Our starting design is a nanobody of 117 residues, and it sits with all three CDR loops against a putative gamma-glutamylcyclotransferase from Desulfobacterales. Every structure and binding outcome we discuss comes from computation, not experiment.

Here is the target: MNIFAYGTLWIPDVMYAVTAREFRFKNAILRGYARFTVKGESYPGIIPVTDAVTEGIIYFDVDELSLERLDAFEGDLYQRKPVRVETKEREIQDAEAYVVKPKFRDHLSSSDWNMKEFDQKHLKAFLETYQGFQKNL

And here is the starting nanobody: QVQLQESGGGLVQPGGSLRLSCAASGFDISDYVLRWYRQAPGEEREFVAFILAYTGATNYADSVKGRFTISRDNGKNTLYLQMNSLKPEDTAVYFCVAQRPGYDDSWGQGTQVTVSS

A model of the two together, with the target as the first chain:
Amino acid sequence: MNIFAYGTLWIPDVMYAVTAREFRFKNAILRGYARFTVKGESYPGIIPVTDAVTEGIIYFDVDELSLERLDAFEGDLYQRKPVRVETKEREIQDAEAYVVKPKFRDHLSSSDWNMKEFDQKHLKAFLETYQGFQKNL
Amino acid sequence: QVQLQESGGGLVQPGGSLRLSCAASGFDISDYVLRWYRQAPGEEREFVAFILAYTGATNYADSVKGRFTISRDNGKNTLYLQMNSLKPEDTAVYFCVAQRPGYDDSWGQGTQVTVSS
Repeated sequence: MNIFAYGTLWIPDVMYAVTAREFRFKNAILRGYARFTVKGESYPGIIPVTDAVTEGIIYFDVDELSLERLDAFEGDLYQRKPVRVETKEREIQDAEAYVVKPKFRDHLSSSDWNMKEFDQKHLKAFLETYQGFQKNL
Repeated sequence: QVQLQESGGGLVQPGGSLRLSCAASGFDISDYVLRWYRQAPGEEREFVAFILAYTGATNYADSVKGRFTISRDNGKNTLYLQMNSLKPEDTAVYFCVAQRPGYDDSWGQGTQVTVSS
């Protein structure tokens, strides 16, 4: 199974911390979804929005055990849905993405989430906090 | 200009050791996943090892596990591969790669390692 990541899982160290596995990845875009920060949180969610584009990466060949760990990590806010993403080489790839459930749309802010800003300002603290609370996920 | 430059390859006898270096210029490796690959003549490129950017987690191909050690020195902007107990099967061109999401991949030119009597 391929996974399109657009938020904290976009960072390979986070993917590895959750799954204990490393996966090949490529830059990709997802059309028809917009990304917003979750209110009061440092991580984002996506919802369907006509003509919107969300940047991220596609992880290839994610195994079933890793998918179970990812589902537990993402929790109840999200549902994993089939999507089609476009790589830099213009290849269309089937994947799944974690999409905010319709009943939780009001948990999203109106602001986009910025990967480079997260990387620069929040990533180190996020990894330290997550590693300190790593338990059976 | 972003560049990776390998060094430390050469000819070595079976059972010997080499240390490969991969020096980066034009970017800071601190935020990159770093990898070694190798390619023998007429074969596809083979994964050797990786080291993650922030946690420093590593893993190796089964064929080199226990003999090779990947490391990084962010202060010197350099990736290393310590290769011990070398075998003729380790003969290949070795490449370093730097990957960061949202950025283009960077590849080195390769350095030849030859293990023979």

We number each chain sequentially, without an antibody numbering scheme. In CDR1, the binder's V33 rests on target P12, its R35 forms a salt bridge with target E22, and its D31 lies near target D119. In CDR2, F50, L52, Y54, T55 and A57 gather around the target helix that carries D13 and Y16. In CDR3, Q99 and P101 meet a nonpolar patch around target F25, G102 and Y103 make backbone hydrogen bonds with target N27, and D104 pairs with target K88.

Each trial mutates the best design so far, which we call the reference.

## Trial 1: L52V+Y54K

Predicted affinity for the L52V+Y54K variant goes down sharply. In the reference, binder L52 lies against target D13 and Y16, while binder Y54 touches target I11, D13 and L123 and hydrogen bonds to D119. The variant cannot be placed reliably on the target, so we have no new contacts to inspect, and we cannot divide the blame between the mutations. We keep neither.

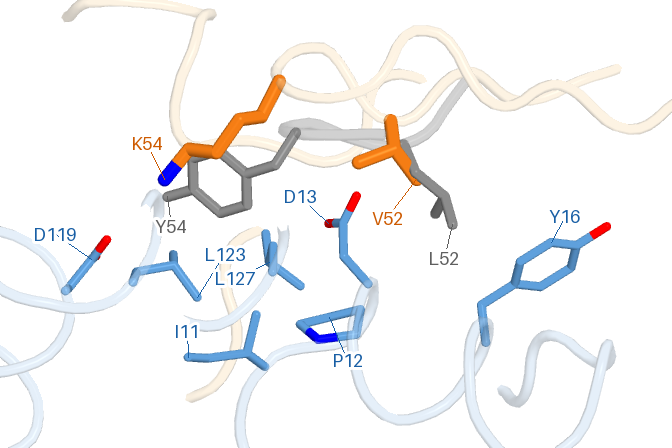
L52V+Y54K is laid onto the earlier design's pose, with old side chains in gray, new ones in orange, and target residues, including D13, Y16 and D119, in blue. Each close-up shows one of several predicted models, with close polar atoms joined by dashes; the text counts only contacts that most of the models share.

## Trial 2: T58I

T58I leaves the modelled complex about as stable as before. This CDR2 position only grazes target Y16, whether it holds threonine or isoleucine, so there is probably little to gain or lose. The starting design remains our reference.

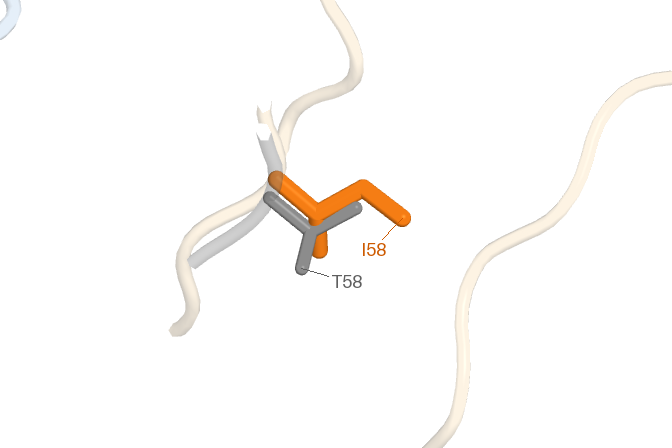
T58I is shown on the binder, with no target residue near enough to draw.

## Trial 3: F50K

Next comes F50K, and predicted binding worsens greatly. The binder's phenylalanine lies against target Y16 and E22, and with lysine there, no trustworthy arrangement of the complex emerges. You might expect lysine to pair with that glutamate, but the cost of partly burying a charge may outweigh the attraction. We set it aside.

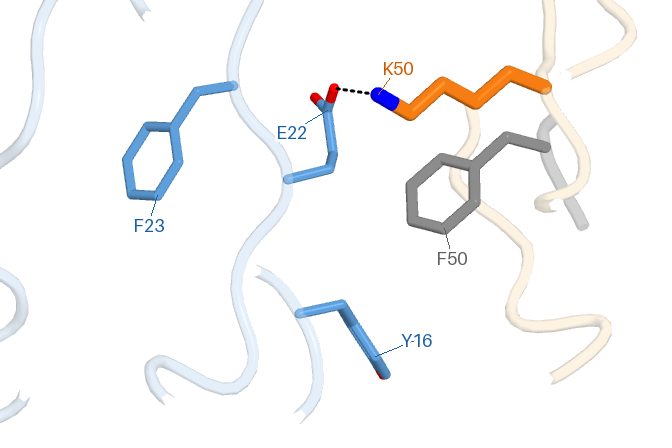
F50K appears beside target Y16, E22 and F23.

## Trial 4: L52W

For the L52W variant, predicted affinity falls a long way. Leucine fits against target D13 and Y16, whereas the tryptophan variant finds no convincing way to dock. A large, rigid ring may simply not fit against this helix. Both variants that replace L52 have fared badly, although the first also changed binder Y54. Leucine stays.

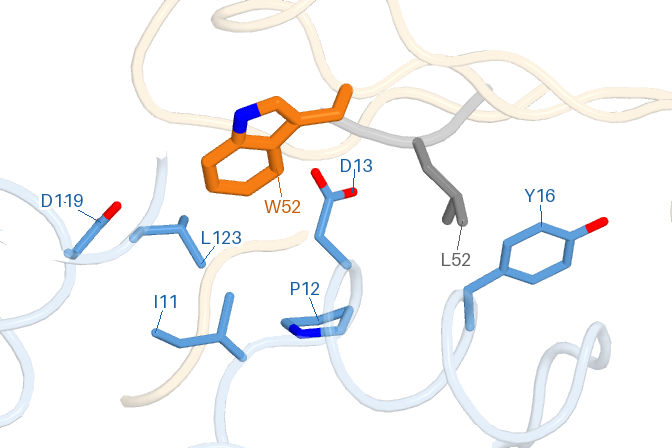
L52W is drawn among target I11, P12, D13, Y16, D119 and L123.

## Trial 5: D31T

D31T is predicted to stabilize the complex. The binder's aspartate in CDR1 puts one negative charge close to another, target D119. Threonine is neutral and makes no lasting contact with the target, so the benefit probably comes from relieving repulsion. Notice that a mutation can help without forming a contact of its own. This variant becomes the reference.

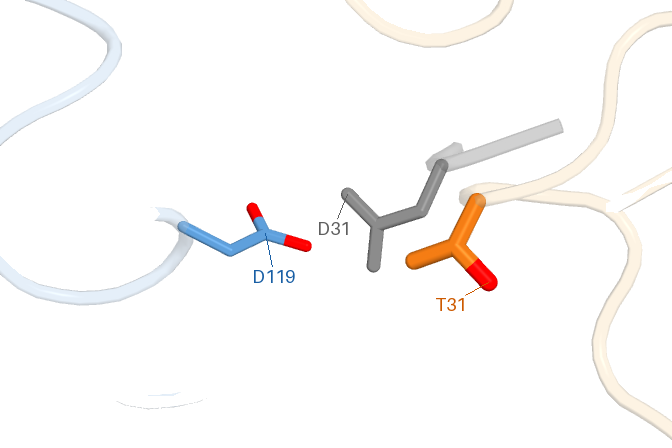
D31T is shown with target D119.

## Trial 6: F50V+T58I

Now we take F50V+T58I, and predicted binding improves greatly. Binder F50 touches both Y16 and E22 on the target, while the smaller valine touches only E22. At binder position 58, the glancing contact with target Y16 fades.

Since T58I alone made little difference earlier, F50V is the likelier cause, though we never see it by itself. Perhaps valine lets CDR2 settle more comfortably while keeping the site nonpolar, which lysine does not. We carry both mutations forward, alongside D31T.

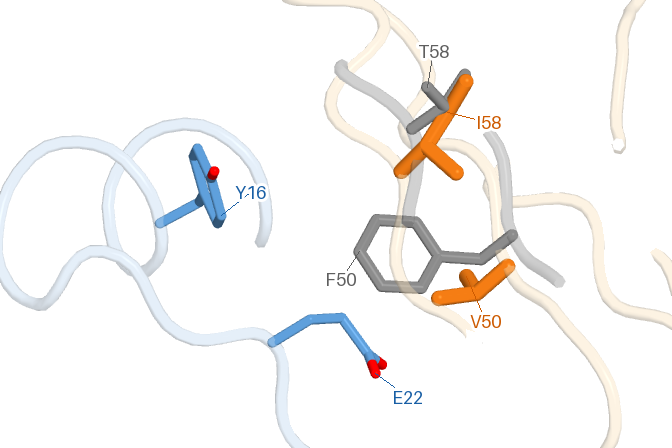
F50V+T58I appears with target Y16 and E22.

## Trial 7: P101I+D104Y

Computed affinity for P101I+D104Y drops steeply. Binder P101 nestles among target W10, P12, F25 and I57. Of these, isoleucine keeps only W10, reaching instead to target I11 and M115. Tyrosine at binder position 104 still touches target K88 but cannot form the salt bridge, and binder D105 now lies near the like charge of target E89. Any of these changes could contribute, and we keep neither mutation.

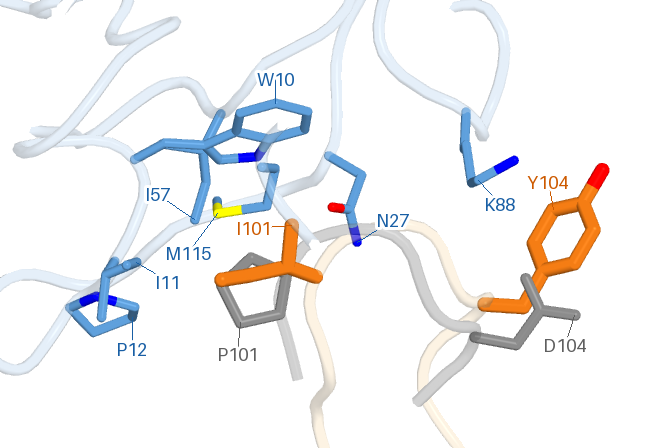
P101I+D104Y is shown with target residues including W10, P12, I57, K88 and M115.

## Trial 8: Q99M

Q99M strongly destabilizes the modelled complex. In the current reference, binder Q99 both leans on target F25 and hydrogen bonds to its backbone. Methionine preserves the packing but lacks the amide for that bond. Binder P101 also loses touch with target F25 and I57, which suggests that the glutamine helps hold CDR3 in place. We retain Q99.

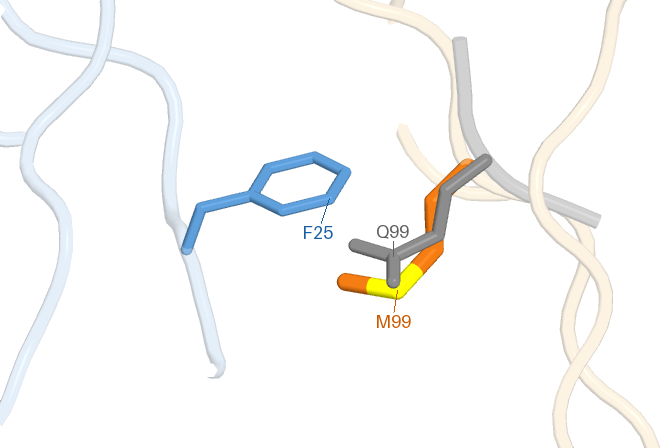
Q99M is drawn next to target F25.

## Trial 9: Y103Q

We turn to Y103Q, and predicted binding holds. Glutamine gives up the tyrosine's contact with target K116, but the backbone hydrogen bond to target N27 survives. At this CDR3 position, then, the ring seems dispensable. With no clear gain, the reference stays as it is.

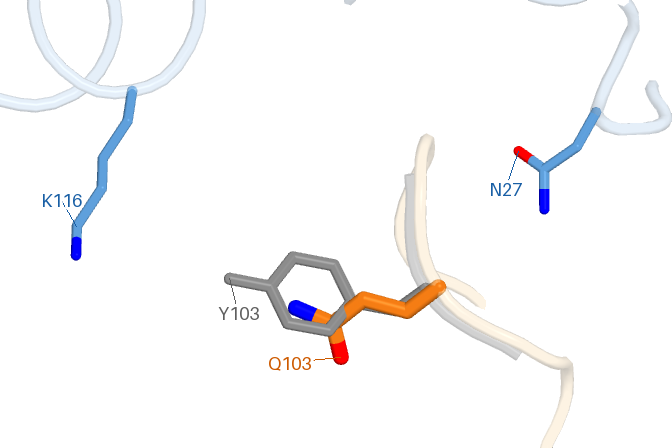
Y103Q appears with target N27 and K116.

## Trial 10: R35E

Predicted affinity for R35E stays about the same, despite the charge reversal. The binder trades its salt bridge to target E22 for one to target R24. Binder Y37 and F47 also engage R24, and binder A53 gains a backbone hydrogen bond to target D13.

Against that, target F25 loses its contact with binder V33 and its hydrogen bond with binder Q99, and binder P101 leaves target P12. The gains and losses plausibly cancel, and we do not adopt the mutation.

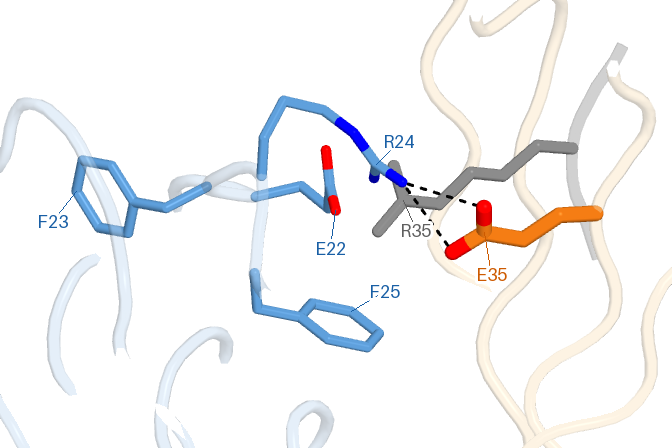
R35E is shown alongside target E22, F23, R24 and F25.

## Trial 11: R35I

R35I leaves the predicted stability of the complex essentially unchanged. The salt bridge to target E22 disappears, and isoleucine makes no persistent contact in its place. Positive, negative and nonpolar side chains all fare alike here, so that bridge probably contributes little overall. We stay with the reference.

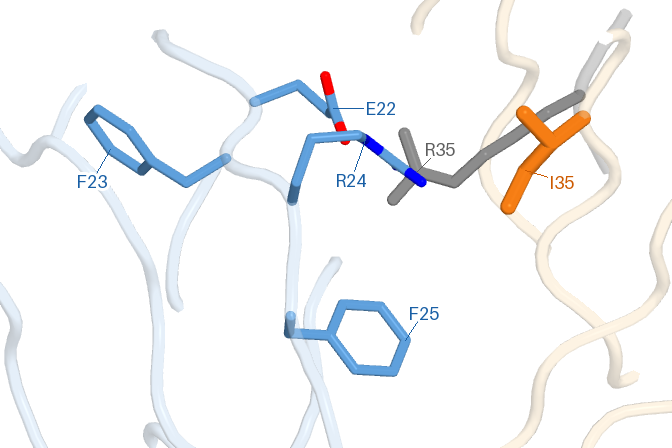
R35I is drawn with target residues E22 through F25.

## Trial 12: G56Q+P101R

With G56Q+P101R, predicted binding becomes much worse. Binder position 56 only brushes target D13, before and after. Arginine at 101 keeps target W10, exchanges P12, F25 and I57 for I11 and M115, and forms a salt bridge with target D119. Meanwhile, binder Y54 loses its hydrogen bond to D119, and binder D104 adds packing against target K88.

Both proline replacements abandon the same nonpolar contacts. That makes position 101 our main suspect, although neither replacement comes alone. We discard the pair.

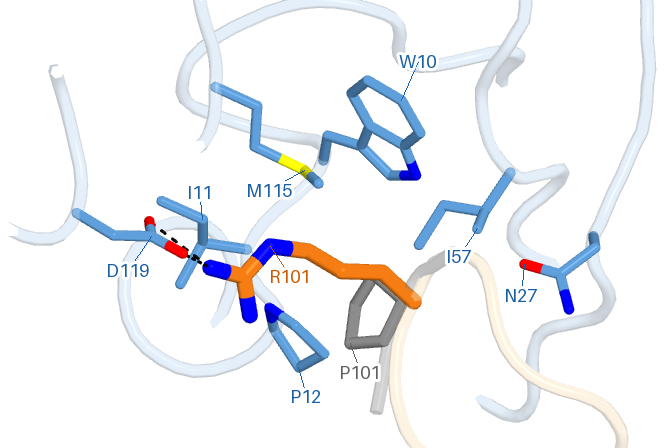
P101R is shown among target residues including W10, I11, P12, M115 and D119.

## Trial 13: Y54L+T55I

Expected affinity for Y54L+T55I goes down. Leucine still touches target D13 and L123 and adds L127, but it loses target I11 and the hydrogen bond to D119. Isoleucine gains target Y16 but gives up the threonine's side-chain hydrogen bond to target D13. Both backbone bonds to D13 remain. The new nonpolar contacts apparently do not make up for the lost hydroxyl groups, though we cannot separate the two mutations. Neither goes forward.

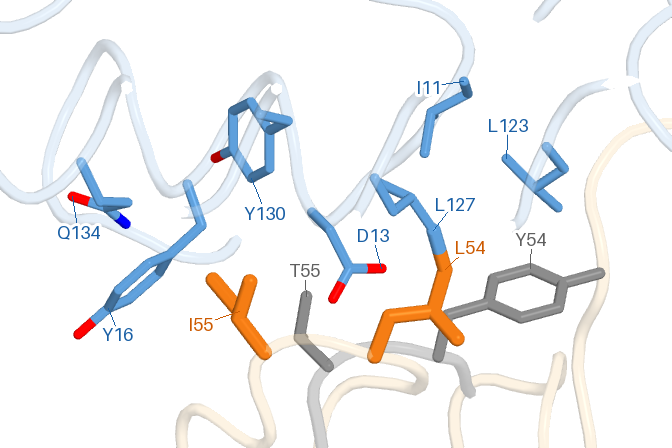
Y54L+T55I appears with target residues including I11, D13, Y16, L123 and L127.

## Trial 14: Y54D

Y54D destabilizes the computed complex. Aspartate keeps the backbone hydrogen bond and packing with target D13, but loses the tyrosine's contacts with target I11 and L123 and its bond to D119. It also brings a negative charge close to both target aspartates. Lost contacts and repulsion probably both count against it, and we keep tyrosine.

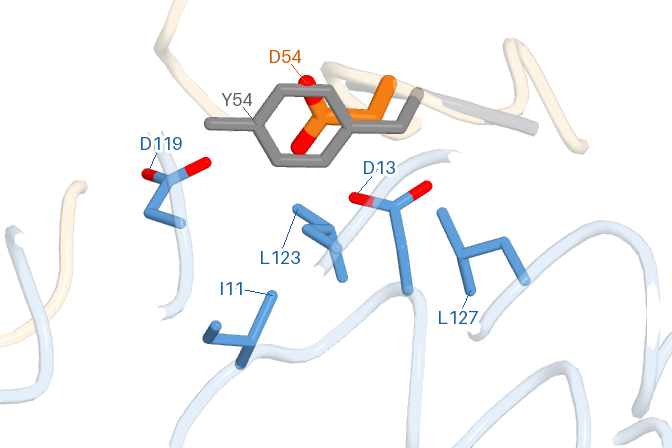
Y54D is drawn with target I11, D13, D119, L123 and L127.

## Trial 15: Q99I

Here the mutation is Q99I, and predicted binding worsens severely. Like methionine, isoleucine touches target F25 without bonding to its backbone, and binder P101 again loses target F25 and I57. Binder G102 also loses its backbone bond to target N27. New contacts from binder R35, L52 and T55, to target F25, E22 and Y16 respectively, appear not to compensate. This again points to glutamine as an anchor for the loop, and it stays.

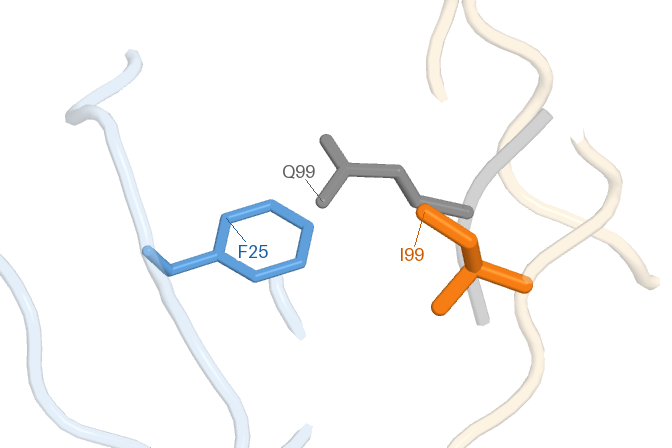
Q99I is shown beside target F25.

## The final design and its lessons

Our best design is the one from trial 6, carrying D31T+F50V+T58I. Its predicted binding is far better than that of the starting design, and its interface is modelled with moderate confidence.

Here is its sequence: QVQLQESGGGLVQPGGSLRLSCAASGFDISTYVLRWYRQAPGEEREFVAVILAYTGAINYADSVKGRFTISRDNGKNTLYLQMNSLKPEDTAVYFCVAQRPGYDDSWGQGTQVTVSS

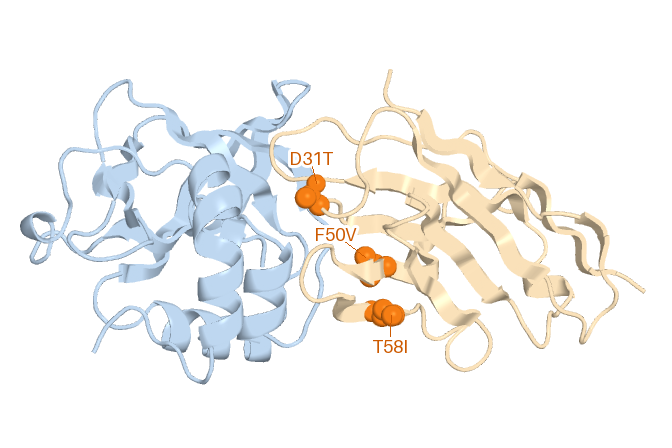
The whole final complex is shown with the target in pale blue, the binder in pale orange, and the side chains of D31T+F50V+T58I as orange spheres.

So what does this target want from a binder? In the predictions, CDR2 and CDR3 carry the interface. In CDR2, they favor a small nonpolar residue such as valine at 50, and leucine at 52. They also favor tyrosine at 54 with threonine at 55, a pair that combines packing with hydrogen bonds to target D119 and D13.

In CDR3, they favor glutamine at 99, bonded to the backbone of target F25, and probably proline at 101 in the nonpolar patch. The salt bridge from binder D104 to target K88 may be worth keeping, though it is never tested alone. Binder positions 35, 58 and 103 tolerate the replacements we have seen.

Finally, the predictions steer us away from a negative charge at binder position 31 or 54, near the target's aspartates, and away from lysine at 50, tryptophan at 52, and nonpolar substitutes for the glutamine at 99.